The target was a probable zinc-binding domain-containing protein from Verrucomicrobiae, and its sequence here may be just one domain of the protein.

Target sequence: MDIFGDTDPKKMPPGFFFRALGLDYSTAVRANPALQNYTVAPRHWYLDARFRCAACPADFVWSAQEQRAWFEDYGFYVDSRPTLCPRCRADRRNARRLRREYDASVTLARSSGNTEQKVRIVQIVDELESC

The starting design was a 94-residue minibinder: SMKARMRRELERRLSPDQSVDEKVEVLFDVAEENLKEIEESEDPDDEELRDLRRHLTNLLNVLEFLQQSKGTESIARYQAILKQALDAFLKQIQ

Predicted complex (target, then binder):
Amino acid sequence: MDIFGDTDPKKMPPGFFFRALGLDYSTAVRANPALQNYTVAPRHWYLDARFRCAACPADFVWSAQEQRAWFEDYGFYVDSRPTLCPRCRADRRNARRLRREYDASVTLARSSGNTEQKVRIVQIVDELESC
Amino acid sequence: SMKARMRRELERRLSPDQSVDEKVEVLFDVAEENLKEIEESEDPDDEELRDLRRHLTNLLNVLEFLQQSKGTESIARYQAILKQALDAFLKQIQ
Repeated sequence: MDIFGDTDPKKMPPGFFFRALGLDYSTAVRANPALQNYTVAPRHWYLDARFRCAACPADFVWSAQEQRAWFEDYGFYVDSRPTLCPRCRADRRNARRLRREYDASVTLARSSGNTEQKVRIVQIVDELESC
Repeated sequence: SMKARMRRELERRLSPDQSVDEKVEVLFDVAEENLKEIEESEDPDDEELRDLRRHLTNLLNVLEFLQQSKGTESIARYQAILKQALDAFLKQIQ
């Protein structure tokens, strides 16, 4: 039996909820520690938690359901969390996708690429620079 | 190695004669010192350093609980929580 299994989430220190700007205890969901990646203490509860985006001035809510997927389905370590709002996360994914396309395409476009391939490389650079 | 140095430091600074509060303070100090060293590392993508950072962060959360719950739990429960946390952590840095 782990050390926090019956502890009321309202009594847990702020660090167990990433020192979120706000917590909604009415959204509490019982977690399953057996599916979690932890060392000393698993998470027993997920709560909707509000954070400030690290890349823009927006706040975002990391829902209890999103936390369950994060820790139990994807297996991310129990002291990890998203630092960006959903929009900034989407922008980062798009930039990574464009960078991978660039890296895969640039050698071919330089050596044997047609006009369309070279135009696409320029478009990708323009999009990455506007981000 | 950083794990070996941390283990030696814990052996030097922890004593059975210390109260729970004294042990928690030592563990906080050692954990924070090593987290700072990891953050200043030239190889932040080193898997061993990332793994150690995760273990230290998880330990610190438990130590924060012990500090904030002082006076609301029995001494026996505090000792059990600390023992379980330290044992789990030491297993990871062997």

The target's site comprised an N-terminal stretch from M1 to R19, partly helical, and loops around V40 and D79. The binder met it with helices 3 and 4. All structures and binding effects described here came from computation, and none was measured.

The first mutant changed L to M at position 59, in the binder's helix 3, where leucine only grazed the target's V40. The prediction classed it as affinity-reducing. No reliable binding arrangement emerged, and so faint a contact did little to explain why. The starting sequence remained the working design, the best so far and the base for further edits.

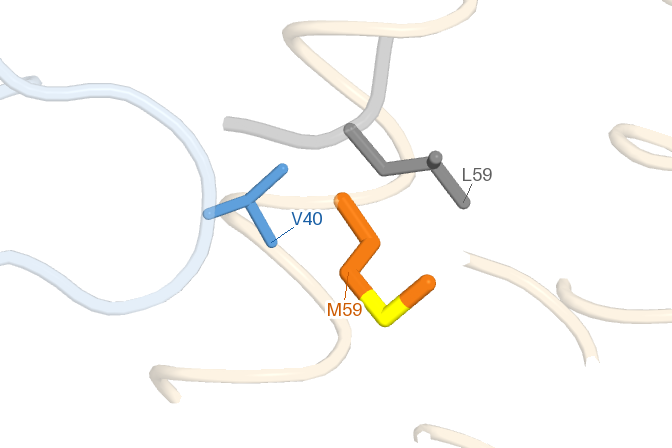
L to M at position 59 near the target's V40, with the old side chain gray, the new one orange and target residues blue. Throughout, dashed lines are the polar contacts of just the one model drawn; the text goes by what most predictions agree on, which may be fewer bonds.

The next mutant combined R to K at position 54, H to Y at 55, F to Q at 65 and A to D at 85. R54 had rested against the target's Y77, H55 had hydrogen-bonded to T39, F65 had covered F4, M12 and P13, and A85 had brushed V40. The predicted consequence for complex formation was a loss. The model could not place this binder with confidence. Putting polar groups against nonpolar surface was a plausible cost, but no single edit could be blamed.

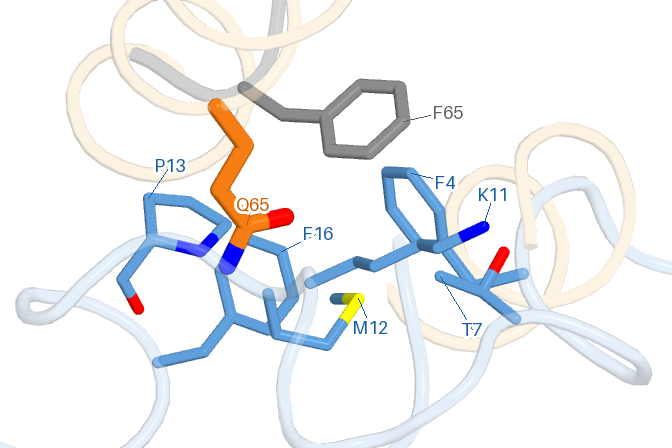
F to Q at position 65, laid onto the earlier design's pose, near the target's F4, M12, P13 and F16.

Two edits in helix 3 followed: F to Y at position 65 and Q to W at 68. Both old residues touched the target's P13, and F65 also touched F4 and M12. Predicted affinity went up. Y65 kept those partners, while W68 spread over M12, P13 and P14. Aromatic rings stack well on prolines, which may have outweighed contacts lost elsewhere with I3, F16 and V40. Both edits entered the working design, their separate shares unresolved.

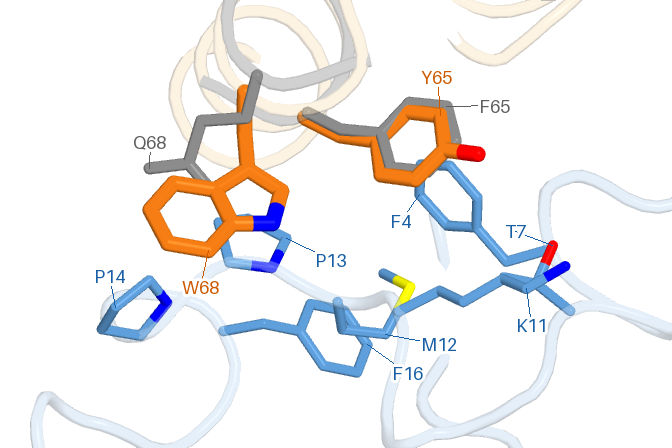
F to Y at position 65 and Q to W at 68, with the target's F4, M12, P13 and P14.

Then came N to L at position 58, in helix 3. This asparagine hydrogen-bonded to the target's backbone at T39, V40 and A41, and also touched Y77. With leucine there, modelled binding fell sharply, and no dependable pose was found. Leucine is similar in size but its side chain cannot hydrogen-bond, so it probably left the loop's backbone without a partner.

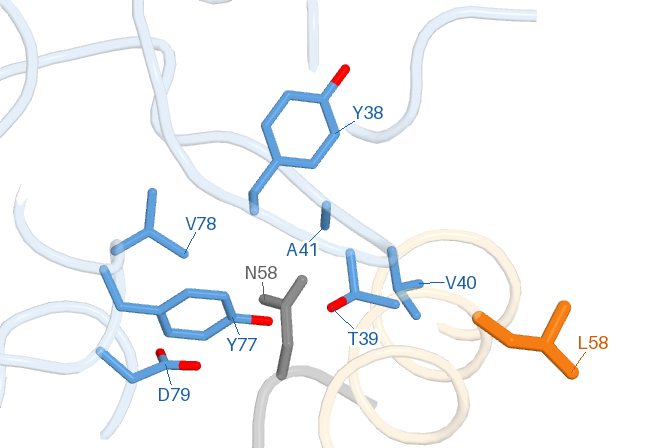
N to L at position 58, laid onto the earlier design's pose, beside the target's T39, V40, A41 and Y77.

One mutant joined D to P at position 51, R to Q at 54 and N to Y at 61, all in helix 3, with A to K at 88 in helix 4. D51 had no steady partner, R54 contacted the target's Y77, N61 hydrogen-bonded to D79, and A88 skimmed T39 and V40. The set was expected to raise affinity. P51 stayed out of contact and Q54 kept Y77. Y61 lay against F16, A41 and R43 and bonded to the P42 backbone, while K88 reached V40 and its backbone. These added contacts were a likely source of the gain, and all four edits were carried forward together.

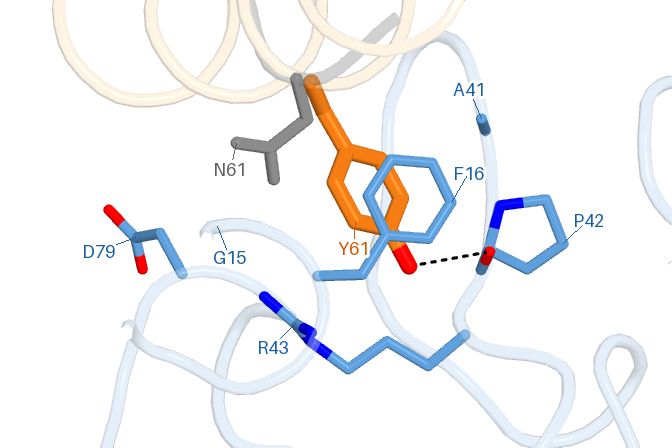
N to Y at position 61 among the target's F16, A41, P42, R43 and D79.

N to S at position 58 again replaced the asparagine that bonded to the target's T39–A41 backbone. This mutant was classed as strongly affinity-reducing in the prediction. Serine still touched V40 and bonded to A41, but the bonds to T39 and V40 disappeared, as did the one from the binder's K88 to V40. A short hydroxyl apparently could not replace an amide that donates and accepts through separate atoms.

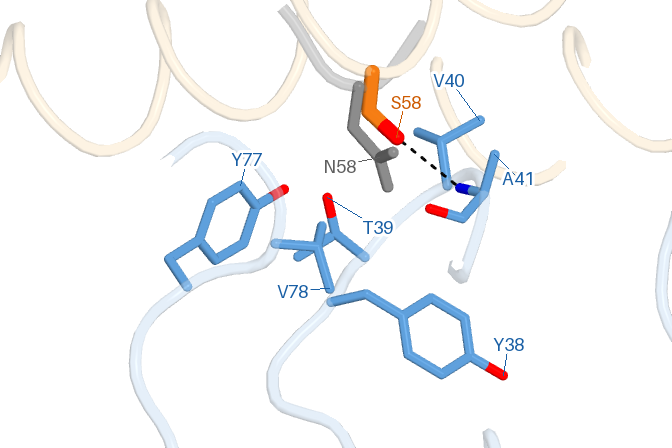
N to S at position 58 beside the target's T39, V40 and A41.

In helix 4, I to F at position 81 replaced a residue nestled against the target's I3. The computed result was a large loss in complex formation. F81 found no steady partner, and the binder shifted, with its E64 leaving the target's P13 and G15 and its Y65 leaving M12. The rigid ring may have been too bulky for the space.

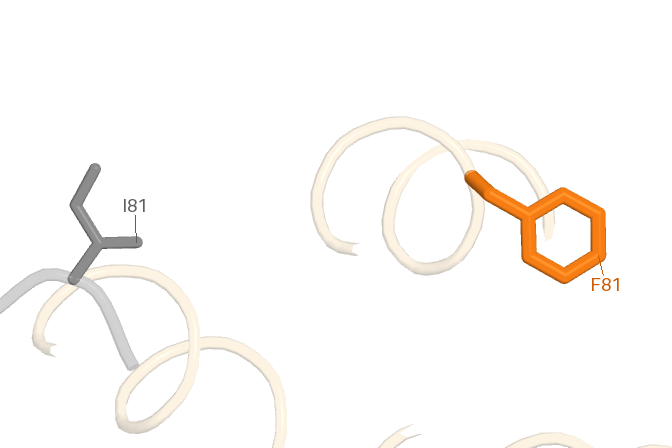
I to F at position 81, with the old binder laid onto the new pose and no target residue near enough to draw.

Also in helix 4, Q to R at position 84 was paired with F to W at 89. Q84 had leaned on the target's I3, and F89 had scarcely reached V40. Predicted affinity dropped steeply. No trustworthy pose remained to inspect. Both replacements were larger, so crowding was possible, though it could not be pinned on either.

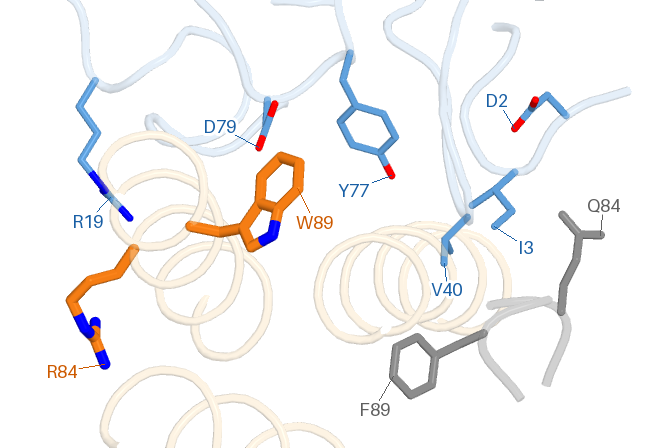
Q to R at position 84 and F to W at 89, laid onto the earlier design's pose, with target residues including D2, I3 and V40.

Back in helix 3, a mutant combined T to D at position 57 with L to G at 59. T57 had sat against the target's D79, and L59 just within reach of V40. When these edits were made, modelled binding went far down. The binder adopted a different pose in which neither new residue held a contact. Aspartate could have repelled D79, and glycine could have loosened the helix.

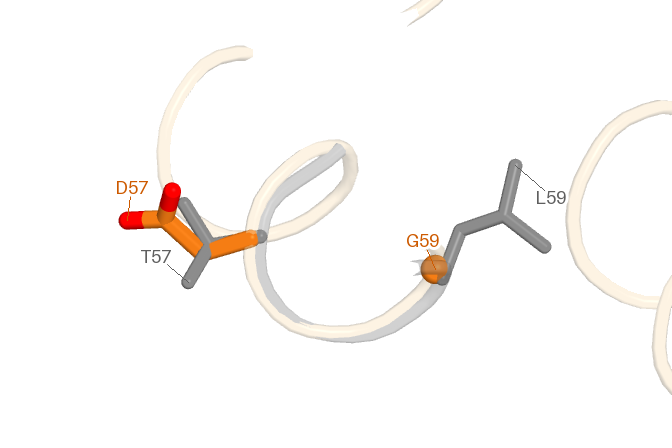
T to D at position 57 and L to G at 59, with the old binder laid onto the new pose and no target residue near enough to draw.

Y to I at position 65 came with Q to V at 84. The tyrosine had spanned the target's F4, M12, P13 and F16, and the glutamine had touched I3. The pair was expected to lower affinity greatly. In a shifted pose, I65 met I3, F4 and F16 but missed M12 and P13, V84 had no lasting contact, and the binder's W68 left P14. The shorter, branched side chains probably lacked the necessary reach.

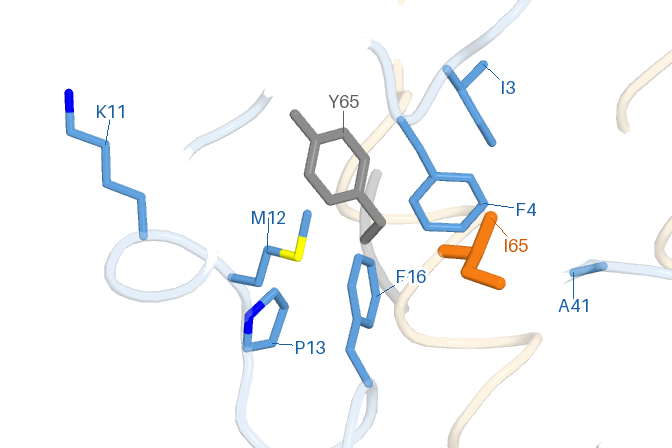
Y to I at position 65 with the target's I3, F4, M12, P13 and F16.

Y to Q at position 61 exchanged the ring that touched the target's F16, A41, P42 and R43. The prediction classed this edit as affinity-enhancing. Q61 retained only F16, and the binder's K88 gained a salt bridge to D2, although other contacts with I3 and G15 lapsed. The contacts did not clearly explain the gain, but they showed that touching more of the target need not score as an advantage. Q61 joined the working design.

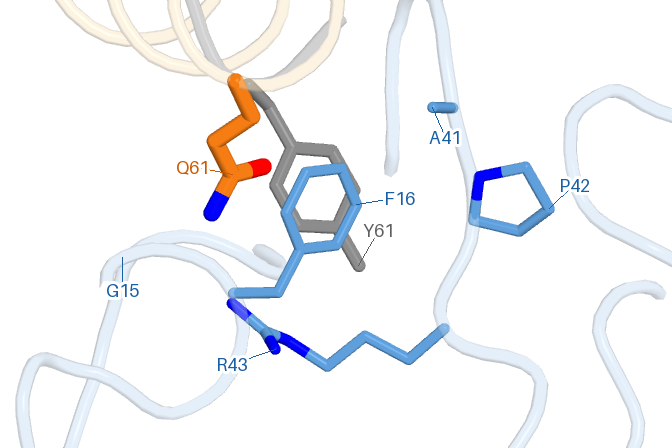
Y to Q at position 61 near the target's F16, A41, P42 and R43.

Y to F at position 65 removed only the hydroxyl from a ring that contacted the target's F4, T7, M12, P13 and F16. For complex formation, this meant a predicted loss. Phenylalanine kept all those partners except F16. No hydrogen bond had been evident for the hydroxyl, so it may have helped by filling space or positioning the ring. Tyrosine stayed.

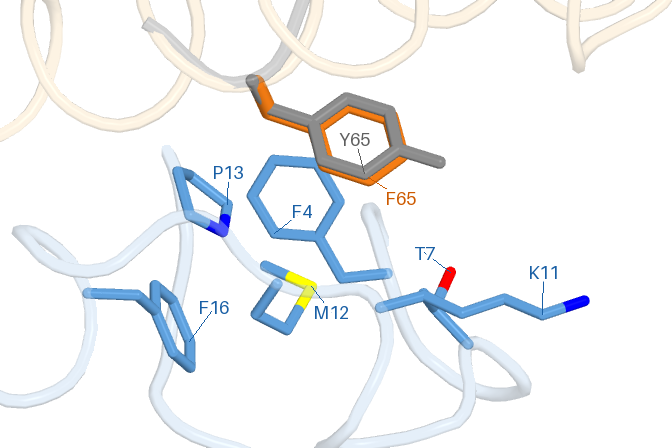
Y to F at position 65 amid the target's F4, T7, M12, P13 and F16.

Another mutant paired Q to S at position 84 with K to M at 88. Q84 had bonded to the target's M1 backbone and touched I3, while K88 had bridged to D2 and bonded to the V40 backbone. Computed affinity moved down. S84 hardly reached M1 or I3, and M88 made only nonpolar contact with I3 and V40. Methionine mimics lysine's stalk without its charged tip, so the missing polar links at both positions were a likely cost.

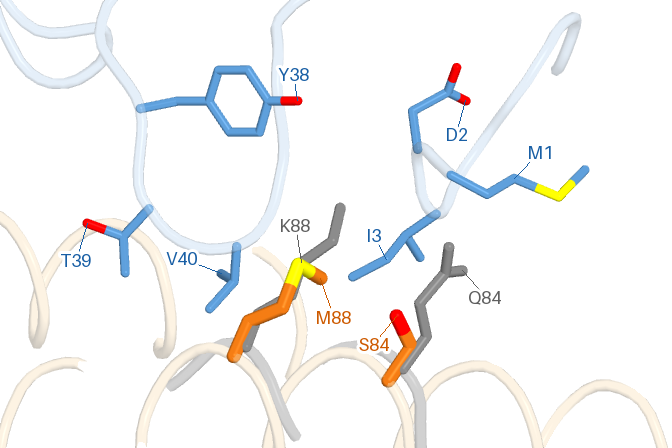
Q to S at position 84 and K to M at 88, with the target's M1, D2, I3 and V40.

N to R at position 58 put a long, charged side chain in place of the amide bonded to the target's T39–A41 backbone. With this edit, predicted binding went down. R58 bonded to the backbone at A41 and P42 instead, close to the like charge of R43, and the binder's K88 lost its links to D2 and V40. Arginine seemed to overshoot the position that asparagine fitted.

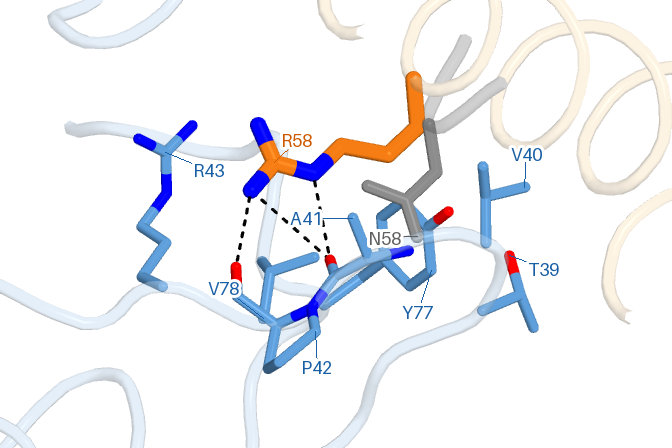
N to R at position 58 beside the target's V40, A41, P42 and R43.

N to F at position 58 replaced the same backbone-bonding amide with an aromatic ring. It was expected to lower affinity severely. F58 pressed against the target's F4, V40 and A41 without hydrogen bonds, while the binder's H55 lost T39 and its Q54 lost the bond to Y77. As with leucine, nonpolar contact apparently could not compensate for the missing amide.

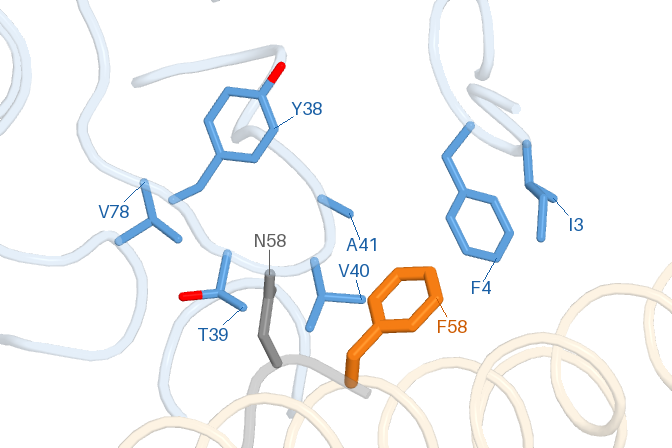
N to F at position 58 with the target's F4, T39, V40 and A41.

F to N at position 89 altered a helix 4 residue that made only glancing contact with the target's V40. Its predicted classification was affinity-enhancing. N89 had no steady partner. The binder's L59 settled against V40, while Y65 lost F16 and W68 lost a bond to the K11 backbone. Removing the ring may have let the helices adjust, but the contacts gave no firm explanation. The edit was kept.

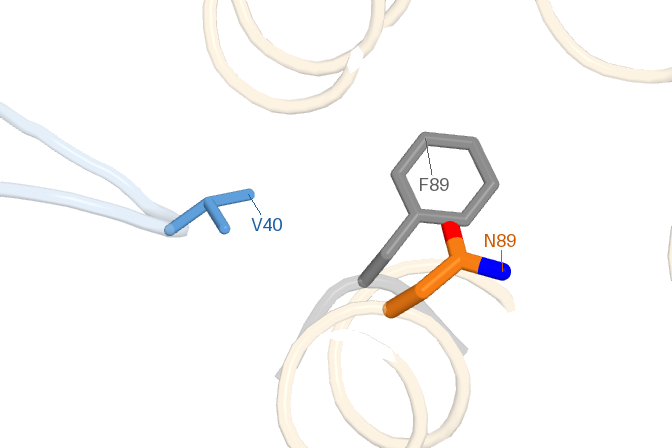
F to N at position 89 near the target's V40.

Q to E at position 61 was combined with Q to K at 92, in helix 4. These glutamines had touched the target's F16 and T39, respectively. The modelled effect on complex formation was a loss. E61 kept F16 and formed a salt bridge with R43, but K92 left T39, and the binder's R77 and K88 lost their bridges to D6 and D2. The new charge pair apparently did not repay those losses, though neither edit was tested alone.

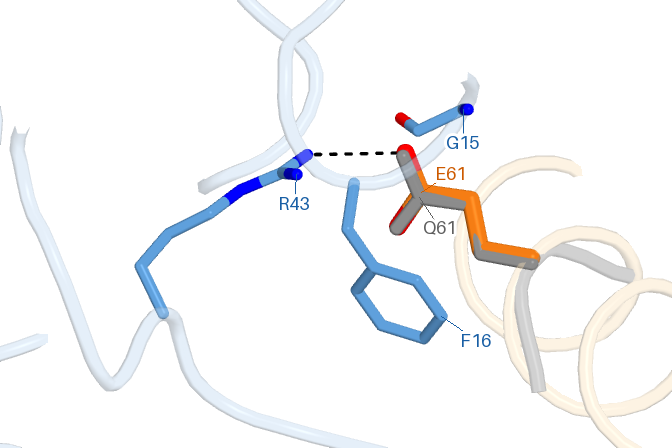
Q to E at position 61 with the target's G15, F16 and R43.

A further mutant carried Q to Y at position 54, V to F at 62, I to W at 81 and K to W at 88. Q54 had contacted the target's Y77, V62 had touched F4 and V40, I81 had touched F4, and K88 had engaged D2, I3 and V40. Predicted affinity fell heavily. Y54 stayed on Y77 without the backbone bond and F62 added I3, but neither tryptophan held a contact. The pose shifted, breaking salt bridges to the target's D6 and D79. The combined bulk probably prevented a close fit.

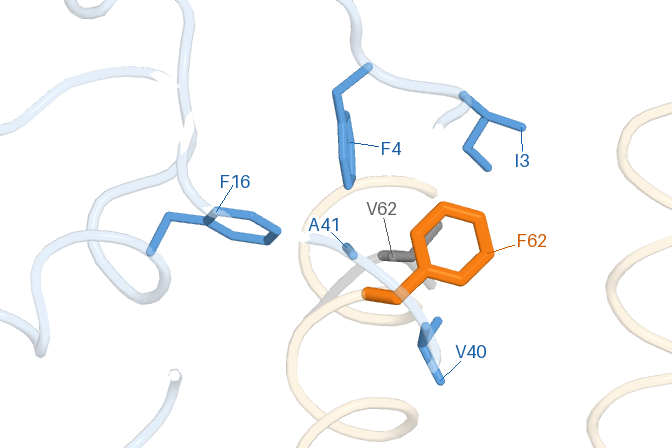
V to F at position 62 among the target's I3, F4, F16, V40 and A41.

The best design overall was the working design that emerged from F to N at position 89. It also carried P51, Q54, Q61, Y65, W68 and K88. It was predicted to bind far better than the start, with a confidently modelled interface.

Final sequence: SMKARMRRELERRLSPDQSVDEKVEVLFDVAEENLKEIEESEDPDDEELRPLRQHLTNLLQVLEYLQWSKGTESIARYQAILKQALDKNLKQIQ

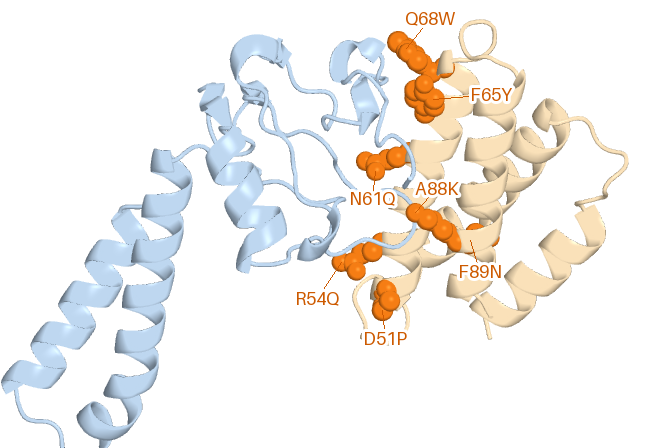
The whole final complex, with the target pale blue, the binder pale orange and side chains that differ from the start as orange spheres.

Above all, the predictions favored asparagine at binder position 58, bonded to the target's T39–A41 backbone; every replacement tried there fared worse. They favored aromatic rings over the target's nonpolar N-terminal stretch, with tyrosine at 65 on F4, M12 and P13 and tryptophan at 68 on P13 and P14. Beside these sat modest nonpolar residues, the binder's L59, V62 and I81, facing V40 and F4.

Around that center, the predictions favored glutamine over tyrosine at 61 and asparagine over phenylalanine at 89. The preferred design also placed positive side chains opposite the target's aspartates, with R53 at D79, R77 at D6 and K88 at D2, while Q54, H55, Q84 and Q92 met the target's Y77, T39 and I3. The changes to avoid were replacing N58, putting methionine at 59 or a large ring at 81 and, on the less certain evidence of combined edits, removing the ring at 65, shortening 84, losing the charge at 88 or placing an acid at 57 opposite D79.